Recognition of a gas vesicle synthesis protein by an antibody Fv

Where a helix lies beside a strand, a protein surface can mix charges, amides and hydrocarbon closely together. A binder must cover the nonpolar patches without leaving buried polar groups unpaired. This was the problem posed by a gas vesicle synthesis family protein from the Bacteroidota/Chlorobiota group. All structures and binding outcomes here were computed, not measured.

Target sequence: MSKIITIRNTVVAFLKENVQTADVTVIRVEKSGDTWKTVSEVYEDDSFLKSMNLPPKKIRLFYAVTVDSDLEVISFSRLSTYDDSESENN

Starting Fv: VH: QVQLRESGPGLVKPSQTLSLTCTVSGDLSYFNVKPWNWIRQRPGRGLEWIGYIIAGGVTFYNPSLRSRIAISLETAKNQLSLRLSSVSAADTAIYYCARKDGRYSPGSYWSYFDFWGQGTLVTVSS VL: DIQMTQSPSSLSASVGDRVTITCRASHNISNSLNWYQQKPGKAPKLLIYAASNLQSGVPSRFSGSGSRTDFTLTISSLQPEDFAAYYCQQSYSKPYTFGQGTRLEIK

Co-folded model of the target and the binder:
Amino acid sequence: MSKIITIRNTVVAFLKENVQTADVTVIRVEKSGDTWKTVSEVYEDDSFLKSMNLPPKKIRLFYAVTVDSDLEVISFSRLSTYDDSESENN
Amino acid sequence: QVQLRESGPGLVKPSQTLSLTCTVSGDLSYFNVKPWNWIRQRPGRGLEWIGYIIAGGVTFYNPSLRSRIAISLETAKNQLSLRLSSVSAADTAIYYCARKDGRYSPGSYWSYFDFWGQGTLVTVSS
Amino acid sequence: DIQMTQSPSSLSASVGDRVTITCRASHNISNSLNWYQQKPGKAPKLLIYAASNLQSGVPSRFSGSGSRTDFTLTISSLQPEDFAAYYCQQSYSKPYTFGQGTRLEIK
Repeated sequence: MSKIITIRNTVVAFLKENVQTADVTVIRVEKSGDTWKTVSEVYEDDSFLKSMNLPPKKIRLFYAVTVDSDLEVISFSRLSTYDDSESENN
Repeated sequence: QVQLRESGPGLVKPSQTLSLTCTVSGDLSYFNVKPWNWIRQRPGRGLEWIGYIIAGGVTFYNPSLRSRIAISLETAKNQLSLRLSSVSAADTAIYYCARKDGRYSPGSYWSYFDFWGQGTLVTVSS
Repeated sequence: DIQMTQSPSSLSASVGDRVTITCRASHNISNSLNWYQQKPGKAPKLLIYAASNLQSGVPSRFSGSGSRTDFTLTISSLQPEDFAAYYCQQSYSKPYTFGQGTRLEIK
């Protein structure tokens, strides 16, 4: 299995465990020294609508996850803006 | 090696809010990437997962307690906290904080609670 | 929620005995089951993860088996320090749930 596929699968498994959703798409994978920096797109239920017991709508969120060569997640954060393909950045 | 230690008042009156702090020490290199959990052990009822927090403030709560729980993380102090509102005698328990860790395996992600605090007893009584 | 049922609730055995504790899940949890040991006044300690993988530092007399809904913890030759409570715990889906525990007493 290619290294990129292995990194994607690790990141998907990590996010599915730690973000309440089945909708995870890794949209960017970059090698940086001995680590892999990734960005994933995630669709989550709007927590306000859920707390009000209203029909759920999903909101789109982006997560940055860095994985080392041993497949350990070494950093994890929610991005405040979409930063793929010339999108606005923080 | 990571060490966890719970602290807080041992006695809480009914209808009040239970507040606990867990201080994490030792190897903090994964503090911002591992989920930090609260788990309680009620008399005669065994262990119950309360919820966890991971860096960035993402939380997951047991649905049975969700309306009464707030878990927060203070990274500058290497601490996590639990607030449980509107307590009753049914909330009397030993409260543990614990780190969740995991391993990638083909087709799955295995997780488990690898480090636990020693626990703190909280009694809810008039 | 996935309910975890352990049996027996308690048992007594002699040093050197082979001991078996079972855990049944209400739903298929694949191999996402962990076993913990808890001694009096102490926090639980991880013994086995993912049904059969021995945690580092745990004696080889402990082993786990099973998949889907039926799981077993085995102690091949009971030692005096194995007097404890044992809990299974599923990590397949939230909320994570524990069995009610098995108390092992040494005769």

Numbering is sequential along each chain. Antibody residues are marked VH or VL, and unmarked residues belong to the target.

The first candidate, VH p.Ser111Val, replaced a CDR-H3 serine that hydrogen-bonded to helical Glu17. Predicted affinity was much higher, and this became the best design so far. The valine packed against Glu17, while VH Tyr104 shifted from Asn9 and Thr10 toward Phe14, and VH Arg103 reached the Asp70 backbone. With other polar partners already serving the carboxylate, nonpolar packing was probably worth more than the hydroxyl.

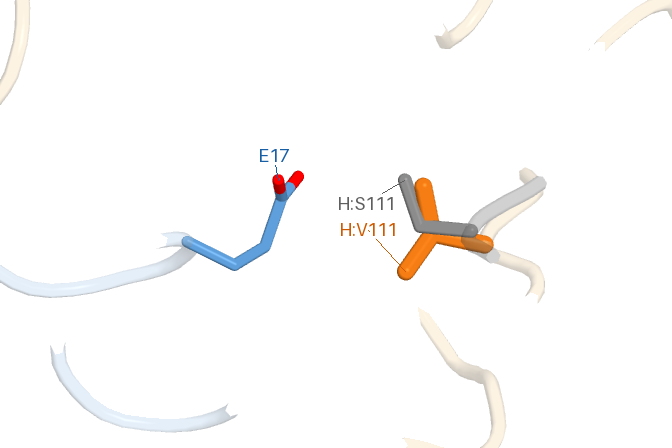
VH p.Ser111Val beside Glu17, with the old side chain gray, the new one orange and target residues blue. These views use one predicted model apiece and draw its polar contacts as dashes; the discussion ignores those that don't recur across predictions.

VH p.Ile54Val shortened a CDR-H2 side chain that rested on the strand residue Phe76. The candidate scored far below the best design so far, and no reliable binding arrangement emerged. Isoleucine's extra carbon may have been needed to fill the space against the ring.

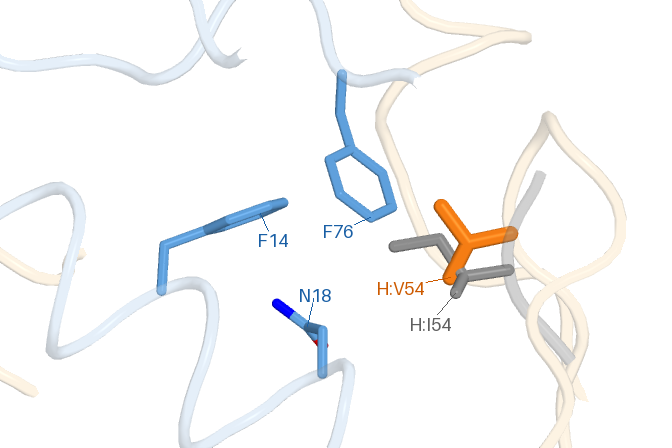
VH p.Ile54Val with Phe14, Asn18 and Phe76.

In CDR-H1, VH p.Lys34Tyr removed a lysine that formed a salt bridge with Glu72. This candidate was predicted to bind much more weakly. Its placement was too uncertain to assign contacts, but a bulky, rigid ring may have fitted poorly where a flexible chain had been.

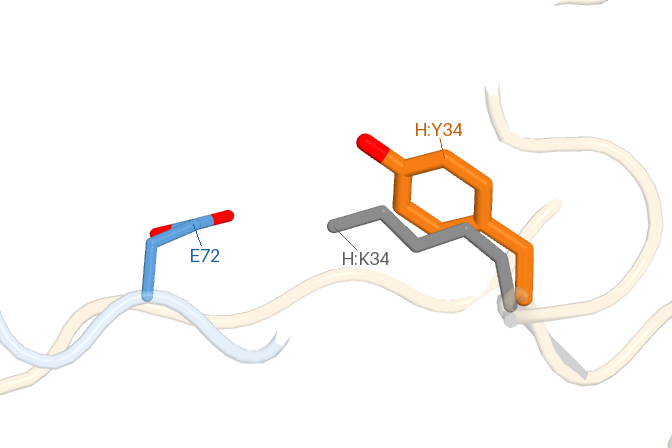
VH p.Lys34Tyr near Glu72, overlaid on the earlier design's pose.

VH p.Ser105Gly removed a small CDR-H3 side chain touching Leu71. Predicted affinity was about the same, and the serine was retained. Glycine made no lasting contact, and VH Tyr104 slid from Phe14 back toward Asn9 and Thr10, perhaps offsetting the losses.

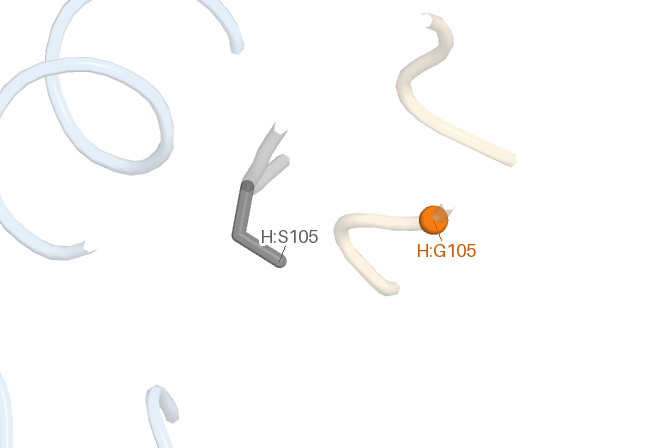
VH p.Ser105Gly, with the old binder overlaid on the new pose and no target residue near enough to draw.

VH p.Tyr52Ile changed a CDR-H2 tyrosine that lay against Asn18 and hydrogen-bonded to the backbone of Glu17 and Asn18. The result was a far poorer predicted binder, with no dependable model of the complex. A branched hydrocarbon could offer neither a flat face nor a hydrogen bond to the helix end, which probably mattered.

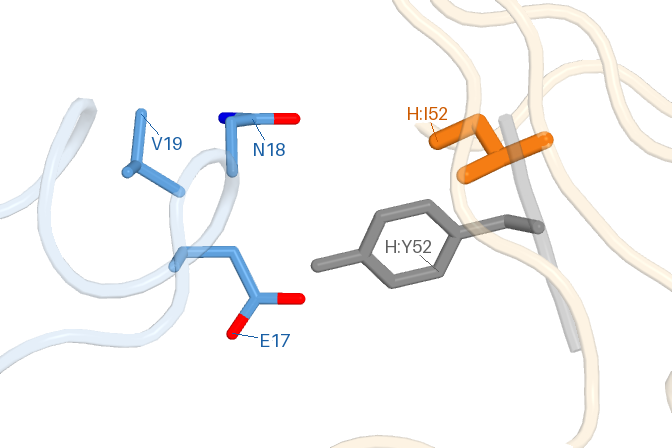
VH p.Tyr52Ile with Glu17, Asn18 and Val19.

VH p.Tyr30Asp/p.Lys34His/p.Lys100Arg altered three contacts together. The tyrosine had packed on Ile74, VH Lys34 had paired with Glu72, and VH Lys100 in CDR-H3 had bridged to Glu17 while hydrogen-bonding to Asn18. Predicted affinity was much lower, and the Fv found no convincing position. Keeping a positive charge at VH 100 did not preserve the complex, though no single change could be blamed.

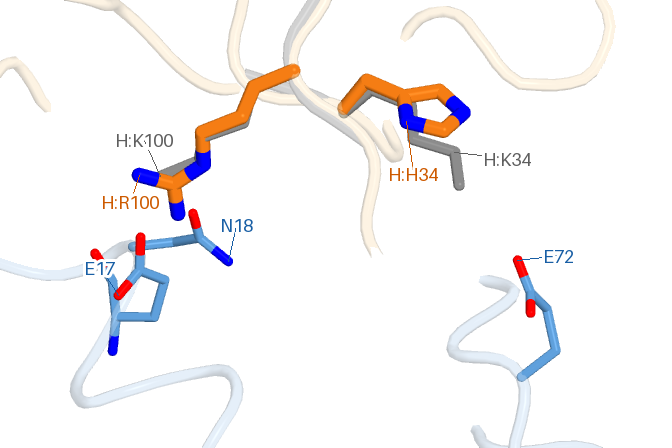
VH p.Lys34His/p.Lys100Arg with Glu17, Asn18 and Glu72, overlaid on the earlier design's pose.

VH p.Tyr104Leu replaced a CDR-H3 ring that covered Ala13, Phe14 and Glu17 and hydrogen-bonded to Asn18. It scored far below the best design so far. Leucine touched only Thr10, and neighboring contacts with Asn18, Val19 and Asp70 disappeared. Tyrosine apparently suited this helical face by combining a broad nonpolar surface with a polar tip.

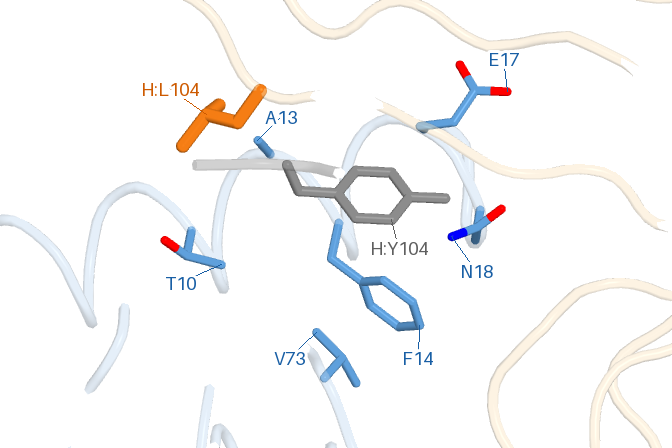
VH p.Tyr104Leu with Thr10, Ala13, Phe14, Glu17, Asn18 and Val73.

The next candidate joined VH p.Tyr52Leu/p.Tyr104Glu with VL p.Lys94His. Both tyrosines had engaged Glu17 and Asn18, and the CDR-L3 lysine had bound both the backbone and the carboxylate of Glu17. Much weaker binding was predicted, without a trustworthy pose. Losing two rings and adding an acid near Glu17 were plausible causes, but their effects could not be separated.

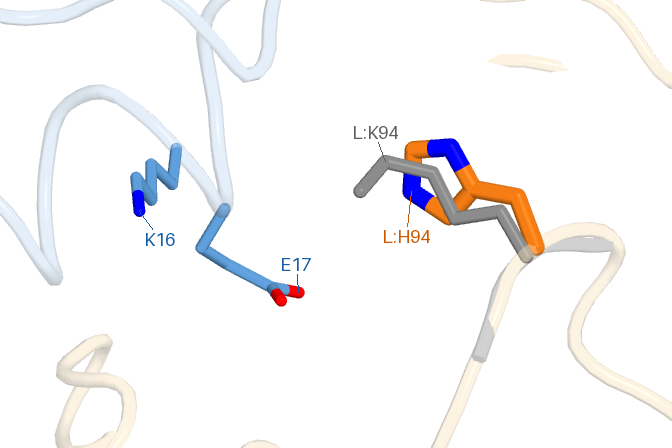
VL p.Lys94His with Lys16 and Glu17, overlaid on the earlier design's pose.

VH p.Tyr52His changed the tyrosine that packed on Asn18 and bonded to the Glu17 and Asn18 backbone. Predicted affinity was higher, and the change joined VH Val111 in the best design so far. Histidine kept both interactions with Asn18, while VH Phe60 reached Val19 and VH Pro106 reached Thr6. A smaller ring that could still hydrogen-bond, as isoleucine could not, probably let the loops settle closer. The salt bridge between VH Lys34 and Glu72 vanished, suggesting that it was dispensable.

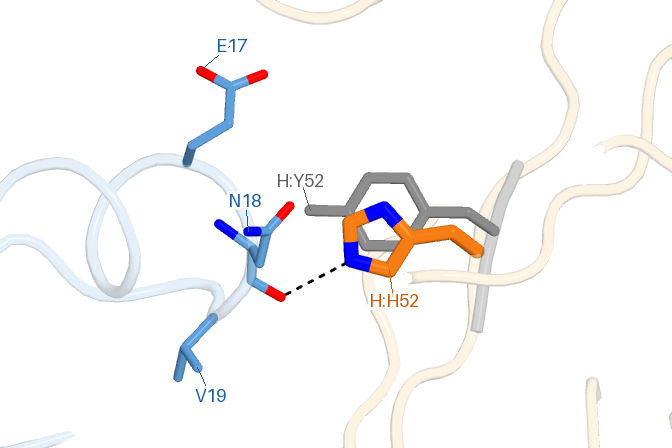
VH p.Tyr52His with Glu17, Asn18 and Val19.

VH p.Ala55Gly/p.Gly57Glu/p.Phe60Leu reshaped CDR-H2, where the alanine had grazed Phe76, the glycine had made no consistent contact, and the phenylalanine had covered Val19 and Gln20. The candidate was predicted to bind more tightly, and all three changes were carried forward. The new glycine still only brushed Phe76, the glutamate packed against Arg78, and the leucine lay on Asn18 and Gln20. VH Val33 also gained Phe76 and VH Ile54 gained Asn18, although VH Tyr30 left Ile74 and VL Lys94 lost its salt bridge. A better overall fit seemed likely, with no one change demonstrably responsible.

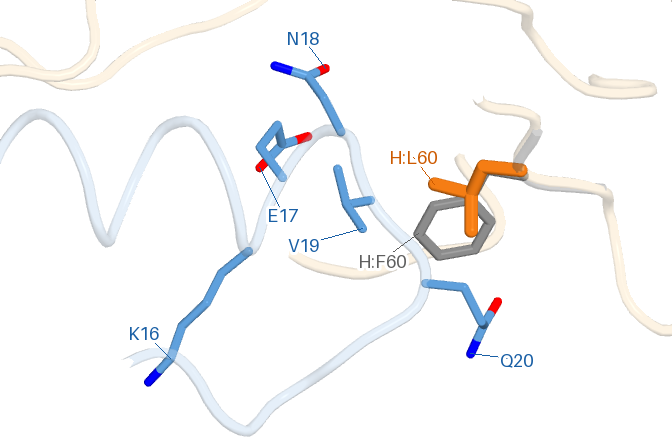
VH p.Phe60Leu with Lys16, Glu17, Asn18, Val19 and Gln20.

VH p.Tyr109Arg exchanged a CDR-H3 tyrosine that touched Ala13 and hydrogen-bonded to Glu17. The candidate scored level with the best design so far and was not adopted. Arginine formed a salt bridge with Glu17 but left Ala13, apparently an even trade.

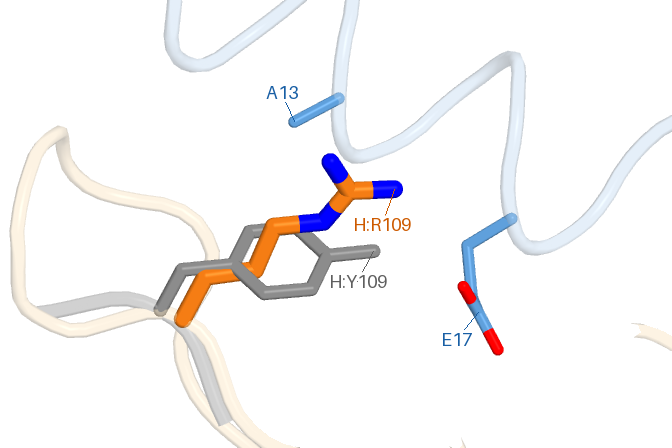
VH p.Tyr109Arg with Ala13 and Glu17.

In VH p.Val58Ile/p.Lys100Ser/p.Arg103Phe, the original valine had packed on Val19 and Phe76, the lysine had engaged Glu17 and Asn18, and the arginine had bound Glu72 and the Asp70 backbone. This was a much poorer predicted binder. Isoleucine lay against Tyr63, Phe76 and Arg78, but neither serine nor phenylalanine held onto the target, and nearby CDR-H3 contacts were lost. Removing two positive charges facing acidic residues was a likely cause, although the changes were not tested separately.

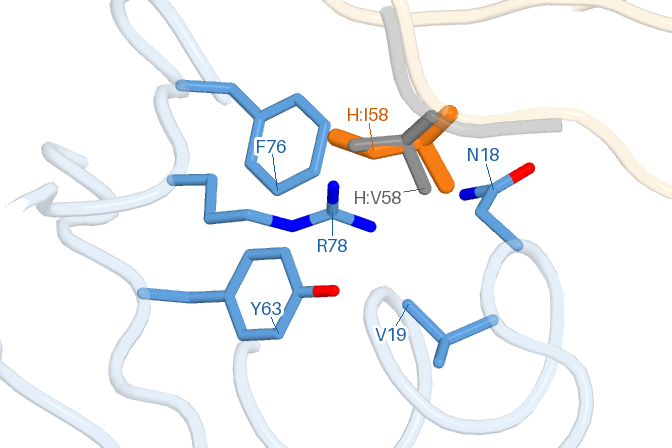
VH p.Val58Ile with Asn18, Val19, Tyr63, Phe76 and Arg78.

VH p.Lys34Val replaced a lysine that by then had no steady target partner. Predicted affinity hardly moved, and the lysine stayed. Valine made no regular contact either, while VL Lys94 regained its salt bridge to Glu17. Tolerance of a small neutral residue suggested that tyrosine's earlier penalty reflected bulk more than lost charge, though the surrounding design had since changed.

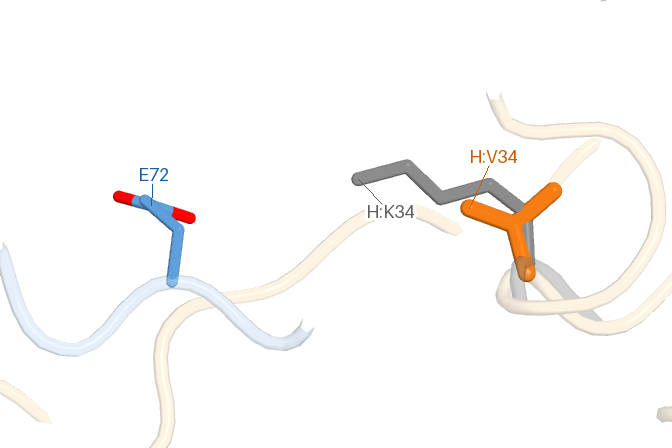
VH p.Lys34Val near Glu72.

VL p.Tyr96Lys changed a CDR-L3 tyrosine that both packed against and hydrogen-bonded to Glu17. The candidate was predicted to bind about as tightly, and the tyrosine was kept. Lysine made a salt bridge to Glu17, and VL Lys94 moved its backbone bond from Glu17 to Val19. Another cation probably added little around a glutamate already paired with VH Lys100.

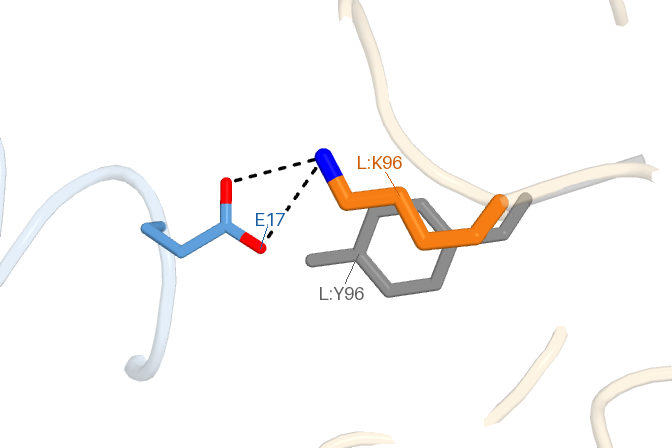
VL p.Tyr96Lys beside Glu17.

VH p.Gly55Asp/p.Glu57Asp/p.Tyr104Arg altered the glycine skimming Phe76, the glutamate against Arg78, and the tyrosine spanning Ala13, Phe14, Glu17 and Asn18. Predicted affinity was far lower. VH Asp55 packed on Phe76 and VH Asp57 formed a salt bridge with Arg78, but the arginine lay on Thr10 and Leu71, and VH Arg103 lost both its partners. The resemblance to leucine at VH 104 implicated the missing tyrosine, without excluding a cost from the aspartates.

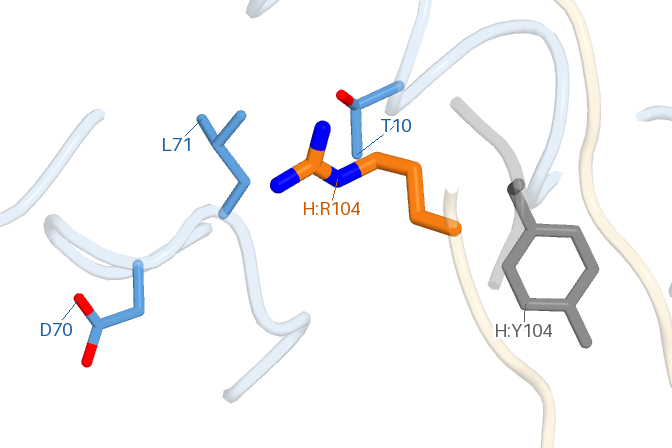
VH p.Tyr104Arg with Thr10, Asp70 and Leu71, the old binder overlaid on the new pose.

The best design overall carried VH p.Tyr52His/p.Ala55Gly/p.Gly57Glu/p.Phe60Leu/p.Ser111Val with VL unchanged. Its interface was modelled with confidence, and it was predicted to bind far more tightly than the starting Fv.

Final Fv: VH: QVQLRESGPGLVKPSQTLSLTCTVSGDLSYFNVKPWNWIRQRPGRGLEWIGHIIGGEVTLYNPSLRSRIAISLETAKNQLSLRLSSVSAADTAIYYCARKDGRYSPGSYWVYFDFWGQGTLVTVSS VL: DIQMTQSPSSLSASVGDRVTITCRASHNISNSLNWYQQKPGKAPKLLIYAASNLQSGVPSRFSGSGSRTDFTLTISSLQPEDFAAYYCQQSYSKPYTFGQGTRLEIK

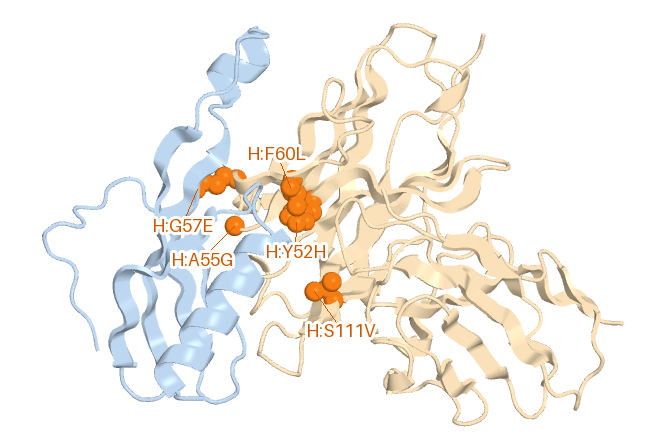
The final complex, with the target pale blue, the Fv pale orange and side chains differing from the start as orange spheres.

The predictions favored an interface centered on Glu17 and Asn18, extending over Phe14 and Phe76. They favored valine over serine at VH 111, tyrosine at VH 104, a small hydrogen-bonding ring at VH 52 and the full length of isoleucine at VH 54. VH Gly55, Glu57 and Leu60 were favored as a set. Keeping VH Lys100 and Arg103 opposite Glu17 and Glu72 appeared prudent, though that evidence came only from combined changes. VH 105, VH 109 and VL 96 tolerated the substitutions tried, and extra salt bridges to Glu17 brought no predicted gain. The changes to avoid were aliphatic residues at VH 52, a shorter side chain at VH 54, a bulky ring at VH 34 and loss of the tyrosine at VH 104.